# Side-chain swaps in a minibinder against a Megamimivirinae ankyrin repeat protein

The target was an ankyrin repeat protein from Megamimivirinae, possibly a single domain of it.

Target sequence: MEILTENEEINKLPELMSTDEYQNTAFQQYYFAKITKLGYLEIMKMMIDNGFNIKIFYNICMNTACKNGLLDVVKFLIENKYKPDKPCEHYAVTLAFEHNHTDILKYLIDNNYVKYNVRFSLKSIELVMDRKYYDSLKYISTLSDFNKRKVIMVAKKNQIDWVDIFVA

Starting binder: MTKEEALEILIEYARRRAPHDWPYIEKQLKKMSPNIDKAISFLIAYLMFVDDRFDPKKYLEVLK

Folding the sequences together gives this model.
């Protein structure tokens, strides 16, 4: 099996799906991972409609979408209710926060898909602050006094003016 | 390489590179036992998600 470039793989998927090679479960799972990381939602839907078992990969798909800023994939996973009892684990929320995907944070939290108190570790806040991801810092500060106090504490520790975080 | 060797390598890789996911991975591998092809296929896909530097090629060849 030859490994193609990302564009070559995507362009060949309709052709590949009709071959005996594609009917191999490993081949399907490999391509599903590749197209999901790239955010090709329509191809993801096509593969699931053709029998790909999304449920065993649900959490890692959610983690990947949150890490990579793929809001349409996040919405797809949740709105199709593949895992209705716990649609979003805390780690996925942490990944969206650490990678400054505030649109994903707002979607998950404001719509109550995260059903526990959302608290971010000092390590995560230090990382986000070092990266200057102020939108995410501002947002989590609105969620609770606990998160806001942590943001201010880390800013003081690192000699960062908290006005820059909240005004920027 | 043999399928058993590939599985052992992939398990070690997953334990080191996907520690947050390892409890779930282990649970799924137990459900797939003794289907080694299924276990290898699952690990390849999972590691493709987790680690951008993971090269699946030689492990895909084992499943031919």
């Amino acid at each position: 099996m030859e490994i193609l470039t990302e564009n070559e793989e995507i362009n060949k998927l309709p052709e590949l799906m009709s071959t005996d090679e594609y009917q191999n479960t490993a081949f399907q799972q490999y391509y599903f991972a590749k197209i999901t990381k790239l955010g090709y939602l329509e191809i993801m839907k096509m593969m699931i409609d053709n029998g790909f078992n999304i449920k065993i990969f649900y959490n890692i798909c959610m983690n990947t979408a949150c890490k990579n800023g793929l809001l349409d994939v996040v919405k797809f996973l949740i709105e199709n209710k593949y895992k209705p009892d716990k649609p979003c684990e805390h780690y996925a929320v942490t990944l969206a926060f650490e990678h400054n995907h505030t649109d994903i944070l707002k979607y998950l939290i404001d719509n109550n898909y995260v059903k526990y108190n959302v608290r971010f570790s000092l390590k995560s806040i230090e990382l986000v602050m070092d990266r200057k991801y102020y939108d995410s810092l501002k947002y989590i500060s609105t969620l609770s006094d606990f998160n806001k106090r942590k943001v201010i504490m880390v800013a003081k520790k690192n000699q960062i003016d908290w006005v820059d975080i909240f005004v920027a | 390489m043999t399928k058993e060797e590939a599985l052992e390598i992939l398990i070690e890789y997953a334990r080191r590179r996907a520690p947050h996911d390892w409890p779930y991975i282990e649970k799924q591998l137990k459900k797939m036992s003794p289907n080694i092809d299924k276990a290898i296929s699952f690990l390849i896909a999972y590691l493709m998600f987790v680690d951008d530097r993971f090269d699946p090629k030689k492990y895909l060849e084992v499943l031919k």

All structures and binding outcomes here were computed, and no affinity measurement supports them.

## Helix 3 and its neighbours

The first mutant changed the binder's phenylalanine 49 to tryptophan. In the starting design, which served as the reference, this helix 3 residue lay against target Phe32, Ala33, Thr36, Phe57, Ile60, Cys61 and Thr64. The swap was predicted to be strongly deleterious. No reliable binding arrangement emerged, perhaps because the double ring was too bulky for this largely nonpolar pocket.

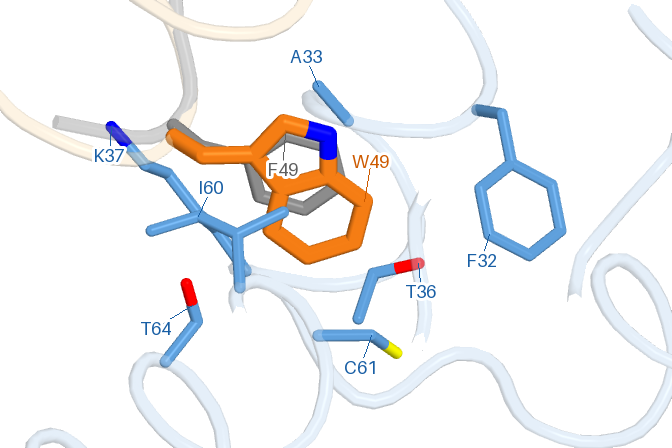
Phenylalanine 49 to tryptophan near target Phe32, Ala33, Ile60 and Cys61, with the old side chain gray, the new one orange and target residues blue. Dashes in these pictures mark polar contacts in a single prediction; the text goes by what most predictions agree on, which may be fewer bonds.

The next mutant combined phenylalanine 49 to valine, in the same pocket, with proline 56 to isoleucine, where the helix 4 proline had rested on target Tyr30. It came out far behind in the prediction, and the binder could not be placed with confidence. Valine may have been too short for the pocket, but losing the proline could also have been responsible.

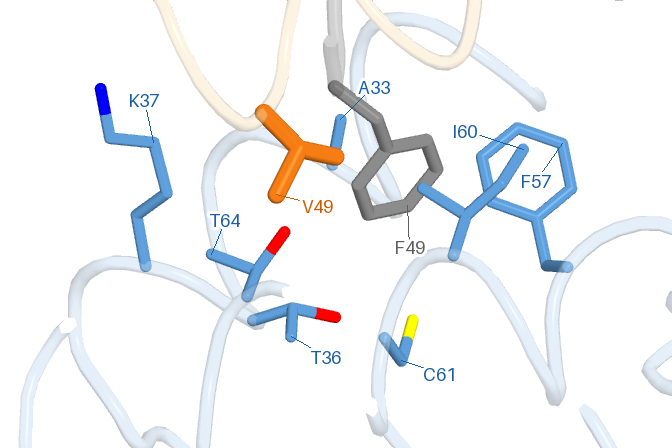
Phenylalanine 49 to valine near target Ala33, Thr36, Phe57 and Ile60.

Glutamine 28 to histidine was then paired with alanine 45 to proline. Gln28, in helix 2, had only grazed target Ile56, while Ala45, in helix 3, sat against target Gln29 and Phe57. The pair was predicted to be neutral. His28 reached Ile56, and Pro45 kept alanine's partners. Nearby, binder Phe42 picked up target Ile56, and Phe49 traded target Phe32 and Phe57 for Lys37. Proline usually strains a helix, so gains and costs may have cancelled. Neither swap was kept.

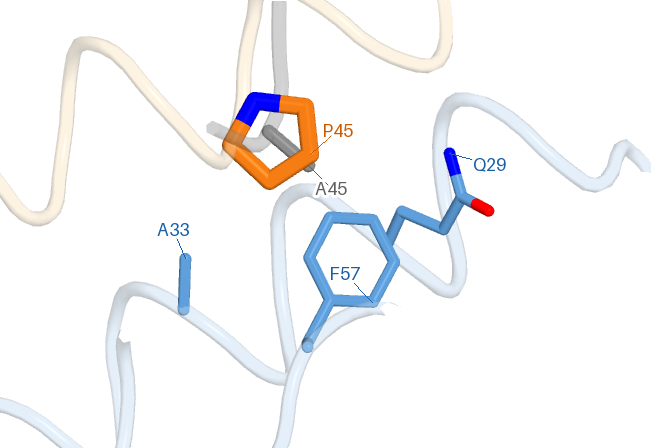
Alanine 45 to proline beside target Gln29, Ala33 and Phe57.

In helix 4, a swap of lysine 57 to leucine replaced a binder residue that had no consistent contact with the target. This mutant came out ahead in the prediction and became the reference. Leu57 settled against target Tyr30, while binder Phe42 gained contact with target Ile56 and Phe49 with target Lys37. A compact hydrocarbon probably suited the tyrosine ring better than a mobile, charged chain did.

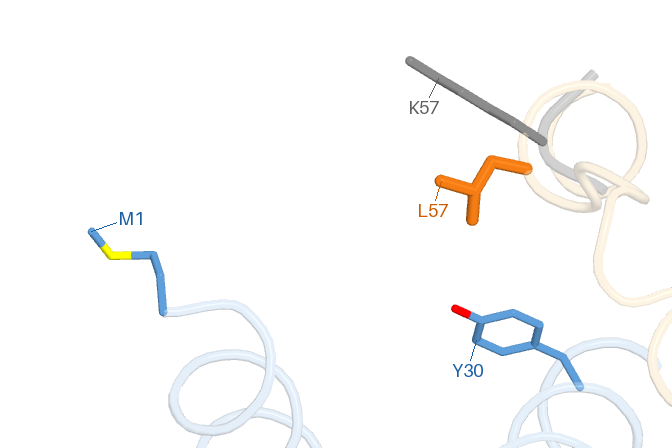
Lysine 57 to leucine near target Met1 and Tyr30.

Back in helix 3, phenylalanine 42 to tyrosine added a hydroxyl to a ring that lay against target Ile56 and Phe57. The prediction was strongly deleterious. Tyr42 kept both partners and made a backbone hydrogen bond to target Gln29, while binder Phe49 lost touch with target Lys37. These small shifts hardly explained the loss, although a polar group may have been costly in such oily surroundings.

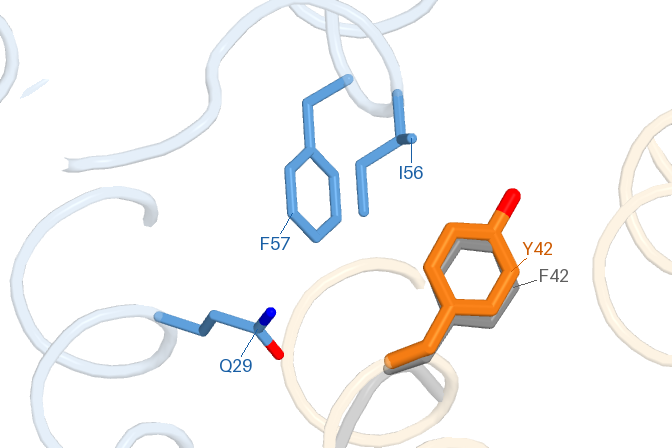
Phenylalanine 42 to tyrosine among target Gln29, Ile56 and Phe57.

## The pocket around binder position 49

Changing phenylalanine 49 to alanine removed the ring from its pocket, whose contacts now included target Lys37. The mutant fell far behind in the prediction. The model found no dependable placement, presumably because a methyl group left most of the pocket empty.

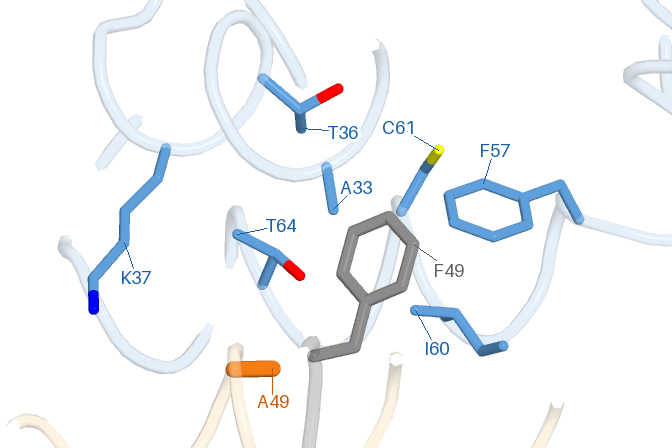
Phenylalanine 49 to alanine near target Ala33, Thr36, Phe57 and Ile60.

Phenylalanine 49 to aspartate put a negative charge in place of the same ring. This too was predicted to be strongly deleterious. The binder shifted, and Asp49 formed a salt bridge with target Lys67 and a hydrogen bond with target Asn68. Helix 2 found new hydrogen bonds to target Asn63, Tyr91 and Glu98, but binder Tyr24 lost its bond to the target Ile56 backbone, and Ser41 left target Ala26. The new polar contacts apparently could not repay the loss of nonpolar burial.

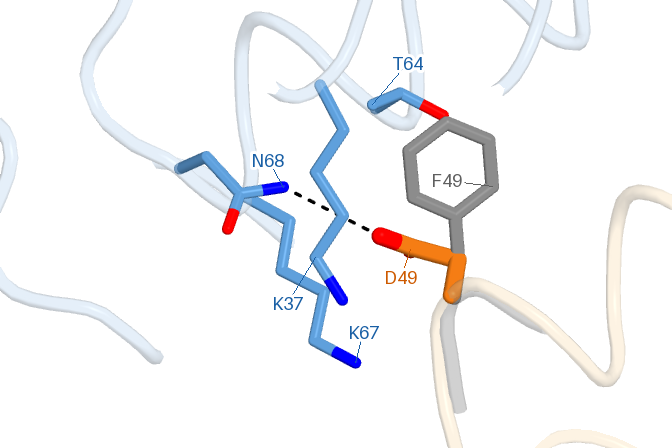
Phenylalanine 49 to aspartate, with the old binder laid onto the new pose, near target Lys37, Thr64, Lys67 and Asn68.

A double mutant joined methionine 48 to leucine with phenylalanine 49 to lysine. Beside the pocket-filling Phe49, Met48 had covered target Tyr30, Ala33 and Lys34, its backbone hydrogen-bonded to target Lys37. In the prediction the pair came out far behind. No trustworthy complex was obtained. Burying a charge was a plausible cause, though the leucine's share could not be separated.

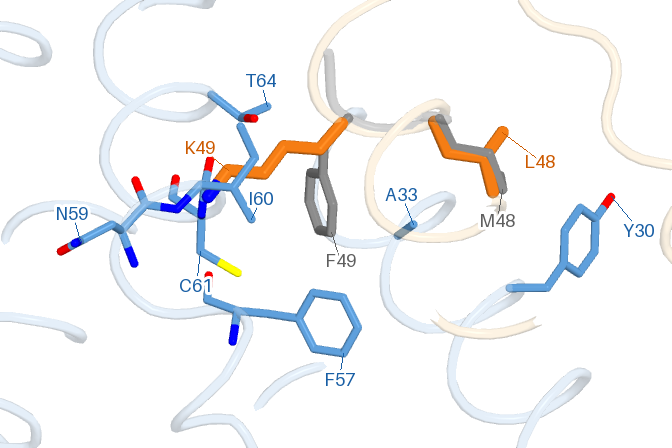
Methionine 48 to leucine and phenylalanine 49 to lysine, laid onto the earlier design's pose, near target Tyr30, Ala33, Phe57 and Ile60.

Phenylalanine 49 to methionine exchanged the ring in the pocket for an unbranched, sulfur-containing chain. The swap was predicted to be beneficial and joined Leu57 in the reference. Met49 touched target Ala33, Thr36, Phe57 and Ile60, a narrower set than before. Fit therefore seemed to matter more than breadth of contact: methionine was long and nonpolar enough to occupy the pocket, yet could flex where a ring could not.

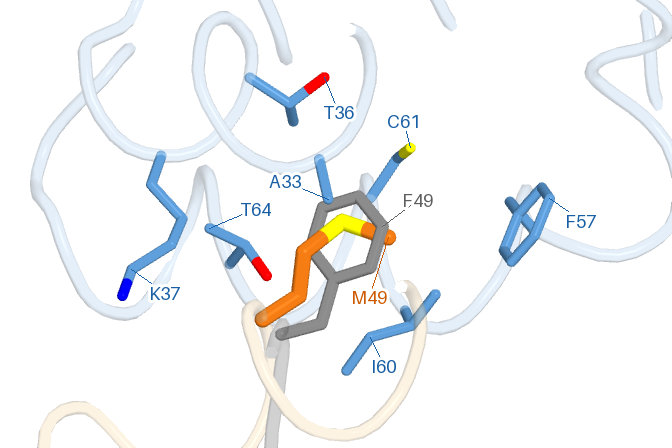
Phenylalanine 49 to methionine among target Ala33, Thr36, Phe57 and Ile60.

## Contacts around the target's Ala26 to Lys37 stretch

Next came methionine 48 to aspartate, at the binder residue spanning target Tyr30, Ala33 and Lys34. Its predicted effect was deleterious. Asp48 retained the backbone hydrogen bond to target Lys37 and added a salt bridge to it, but gave up methionine's packing. An exposed ion pair, competing with water, was probably worth less than that nonpolar cover.

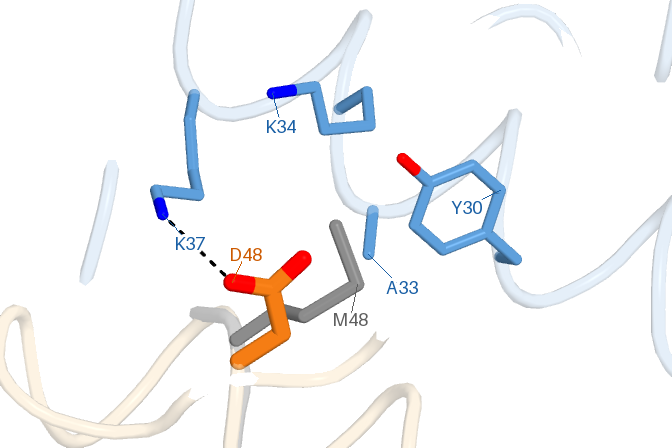
Methionine 48 to aspartate near target Tyr30, Ala33, Lys34 and Lys37.

Proline 56 to methionine altered a helix 4 residue resting on target Tyr30. The prediction put this mutant far behind. Met56 still touched Tyr30, and binder Met48 merely lost target Lys34, so the contacts accounted for little. Proline's rigid ring may have helped position helix 4, which would also fit the earlier double mutant containing isoleucine here.

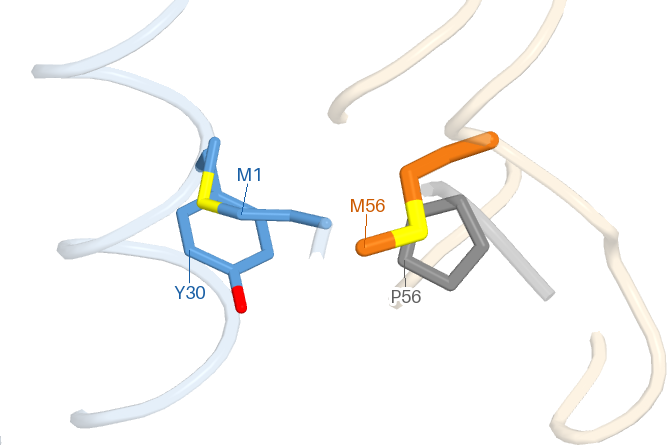
Proline 56 to methionine near target Met1 and Tyr30.

With serine 41 to valine, helix 3 lost a hydroxyl from a residue that touched target Ala26 and hydrogen-bonded to target Gln29. A strongly deleterious effect was predicted. Val41 pressed against both residues but made no hydrogen bond, and a new salt bridge from binder Asp52 to target Lys67 did not compensate. The site seemed to need a small polar side chain.

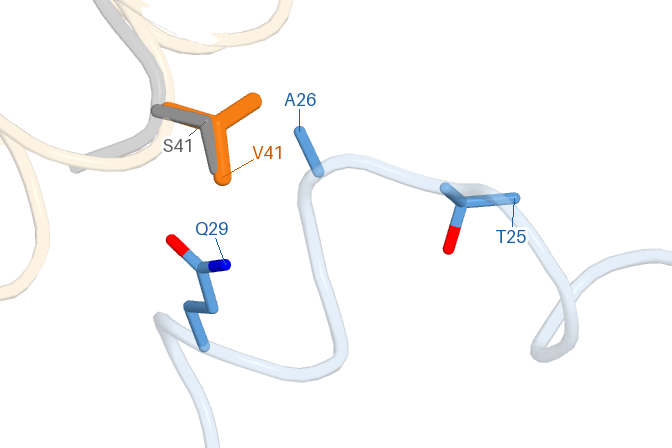
Serine 41 to valine beside target Thr25, Ala26 and Gln29.

## The rim of the interface

Aspartate 21 to lysine reversed the charge of a helix 2 residue that only brushed target Ile60 and Asn63. The swap was predicted to be neutral and was not retained. Lys21 formed a salt bridge with target Glu89, but binder His20 lost its contact with target Tyr91, among other small rearrangements. The exchanges may simply have balanced.

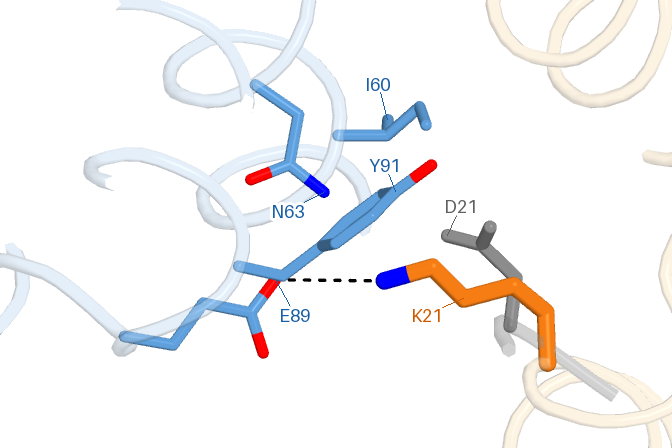
Aspartate 21 to lysine near target Ile60, Asn63, Glu89 and Tyr91.

Proline 19 to alanine was tested together with valine 50 to alanine. Pro19, in helix 2, had no lasting target contact, whereas Val50, in helix 3, leaned on target Ile60. The mutant came out ahead in the prediction, and both swaps entered the reference. Ala19 remained out of contact and Ala50 scarcely reached Ile60, but binder Met49 gained target Cys61, and Asp52 gained a salt bridge to target Lys67. Less bulk at position 50 may have let helix 3 seat better, or alanine may have steadied either helix. Neither swap could be credited alone.

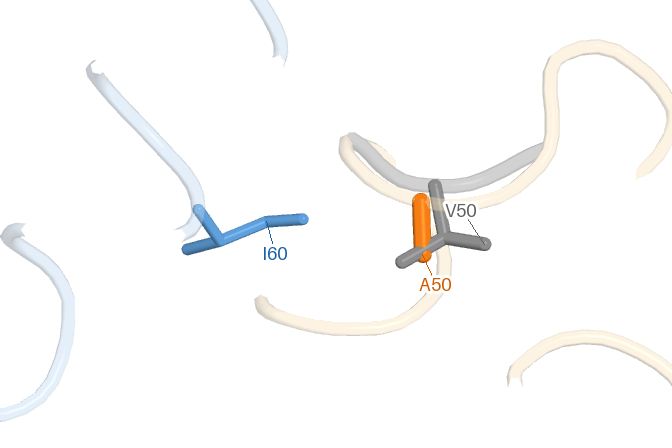
Valine 50 to alanine beside target Ile60.

At the binder's C terminus, lysine 64 to glutamine replaced a residue lying against target Ile3. The mutant came out level in the prediction and was set aside. Gln64 hydrogen-bonded to the backbone of target Met1 instead, while binder Leu57 lost a contact with target Thr5. Contacts between chain ends are often loose, and these probably mattered little.

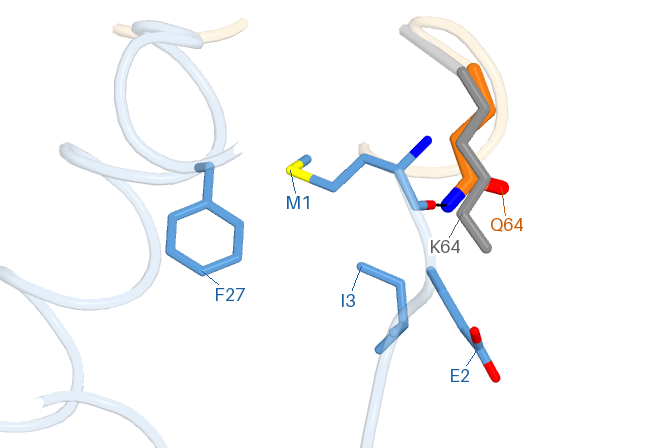
Lysine 64 to glutamine near target Met1, Glu2, Ile3 and Phe27.

Another mutant combined tyrosine 13 to threonine with glutamine 28 to histidine. Tyr13, in helix 1, had no regular target partner, and Gln28 skimmed target Ile56. The combination was predicted to be deleterious. His28 again met Ile56 and Thr13 stayed out of contact, but binder Leu57 and Leu60 lost target Thr5 and Ile3, respectively. Since His28 had appeared in a neutral pair, Tyr13 might have been supporting the binder's fold, though neither swap was tested alone.

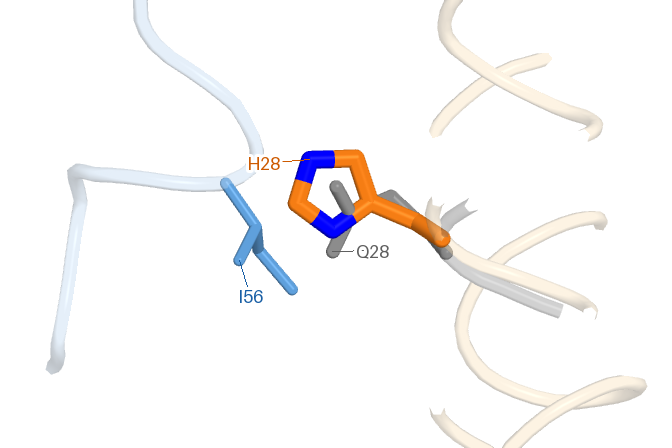
Glutamine 28 to histidine beside target Ile56.

Glutamine 28 to methionine revisited that marginal contact with target Ile56. The prediction was neutral, leaving the reference unchanged. Met28 did pack against Ile56, which suggested that extra contact at this edge was worth little.

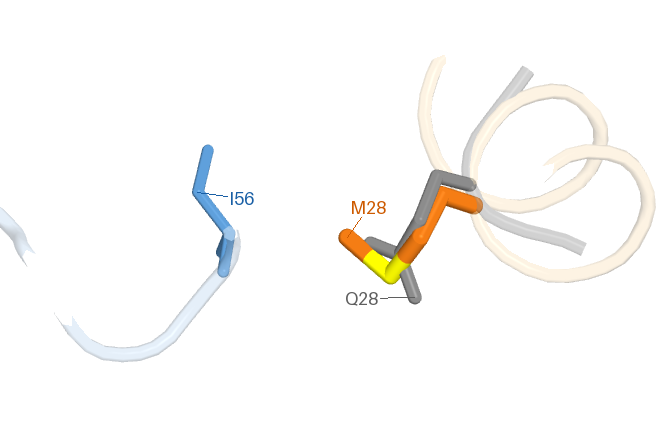
Glutamine 28 to methionine beside target Ile56.

## The assembled interface

The best design carried proline 19 to alanine, phenylalanine 49 to methionine, valine 50 to alanine and lysine 57 to leucine. It came out far ahead of the start in the prediction, with a confidently modelled interface.

Final binder: MTKEEALEILIEYARRRAAHDWPYIEKQLKKMSPNIDKAISFLIAYLMMADDRFDPLKYLEVLK

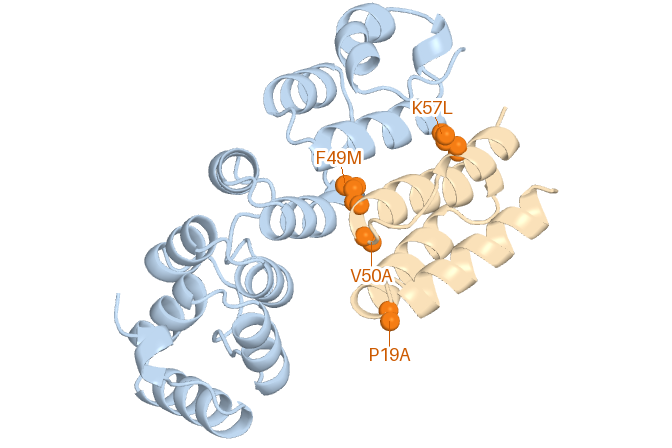
The whole final complex, with the target pale blue, the binder pale orange and side chains that differ from the start as orange spheres.

The predictions favored a nonpolar core on helix 3. Binder position 49 did best with flexible methionine against target Ala33, Thr36, Phe57, Ile60 and Cys61, and phenylalanine was the only workable alternative seen. Position 42 preferred phenylalanine against target Ile56 and Phe57, while position 41 preferred serine, hydrogen-bonded to target Gln29. Around target Tyr30, the favored residues were Met48, Pro56 and Leu57. Alanines at positions 19 and 50 were favored as a pair. Binder His20, Tyr24, Tyr46, Asp52 and Leu60 also made contacts but were never varied.

The swaps to avoid, by these predictions, were very large, small or charged residues at binder position 49, a hydroxyl on the ring at 42, and replacements for Ser41 or Pro56. Trading nonpolar packing for a salt bridge was disfavored, and new rim contacts at positions 21, 28 and 64 brought no predicted gain.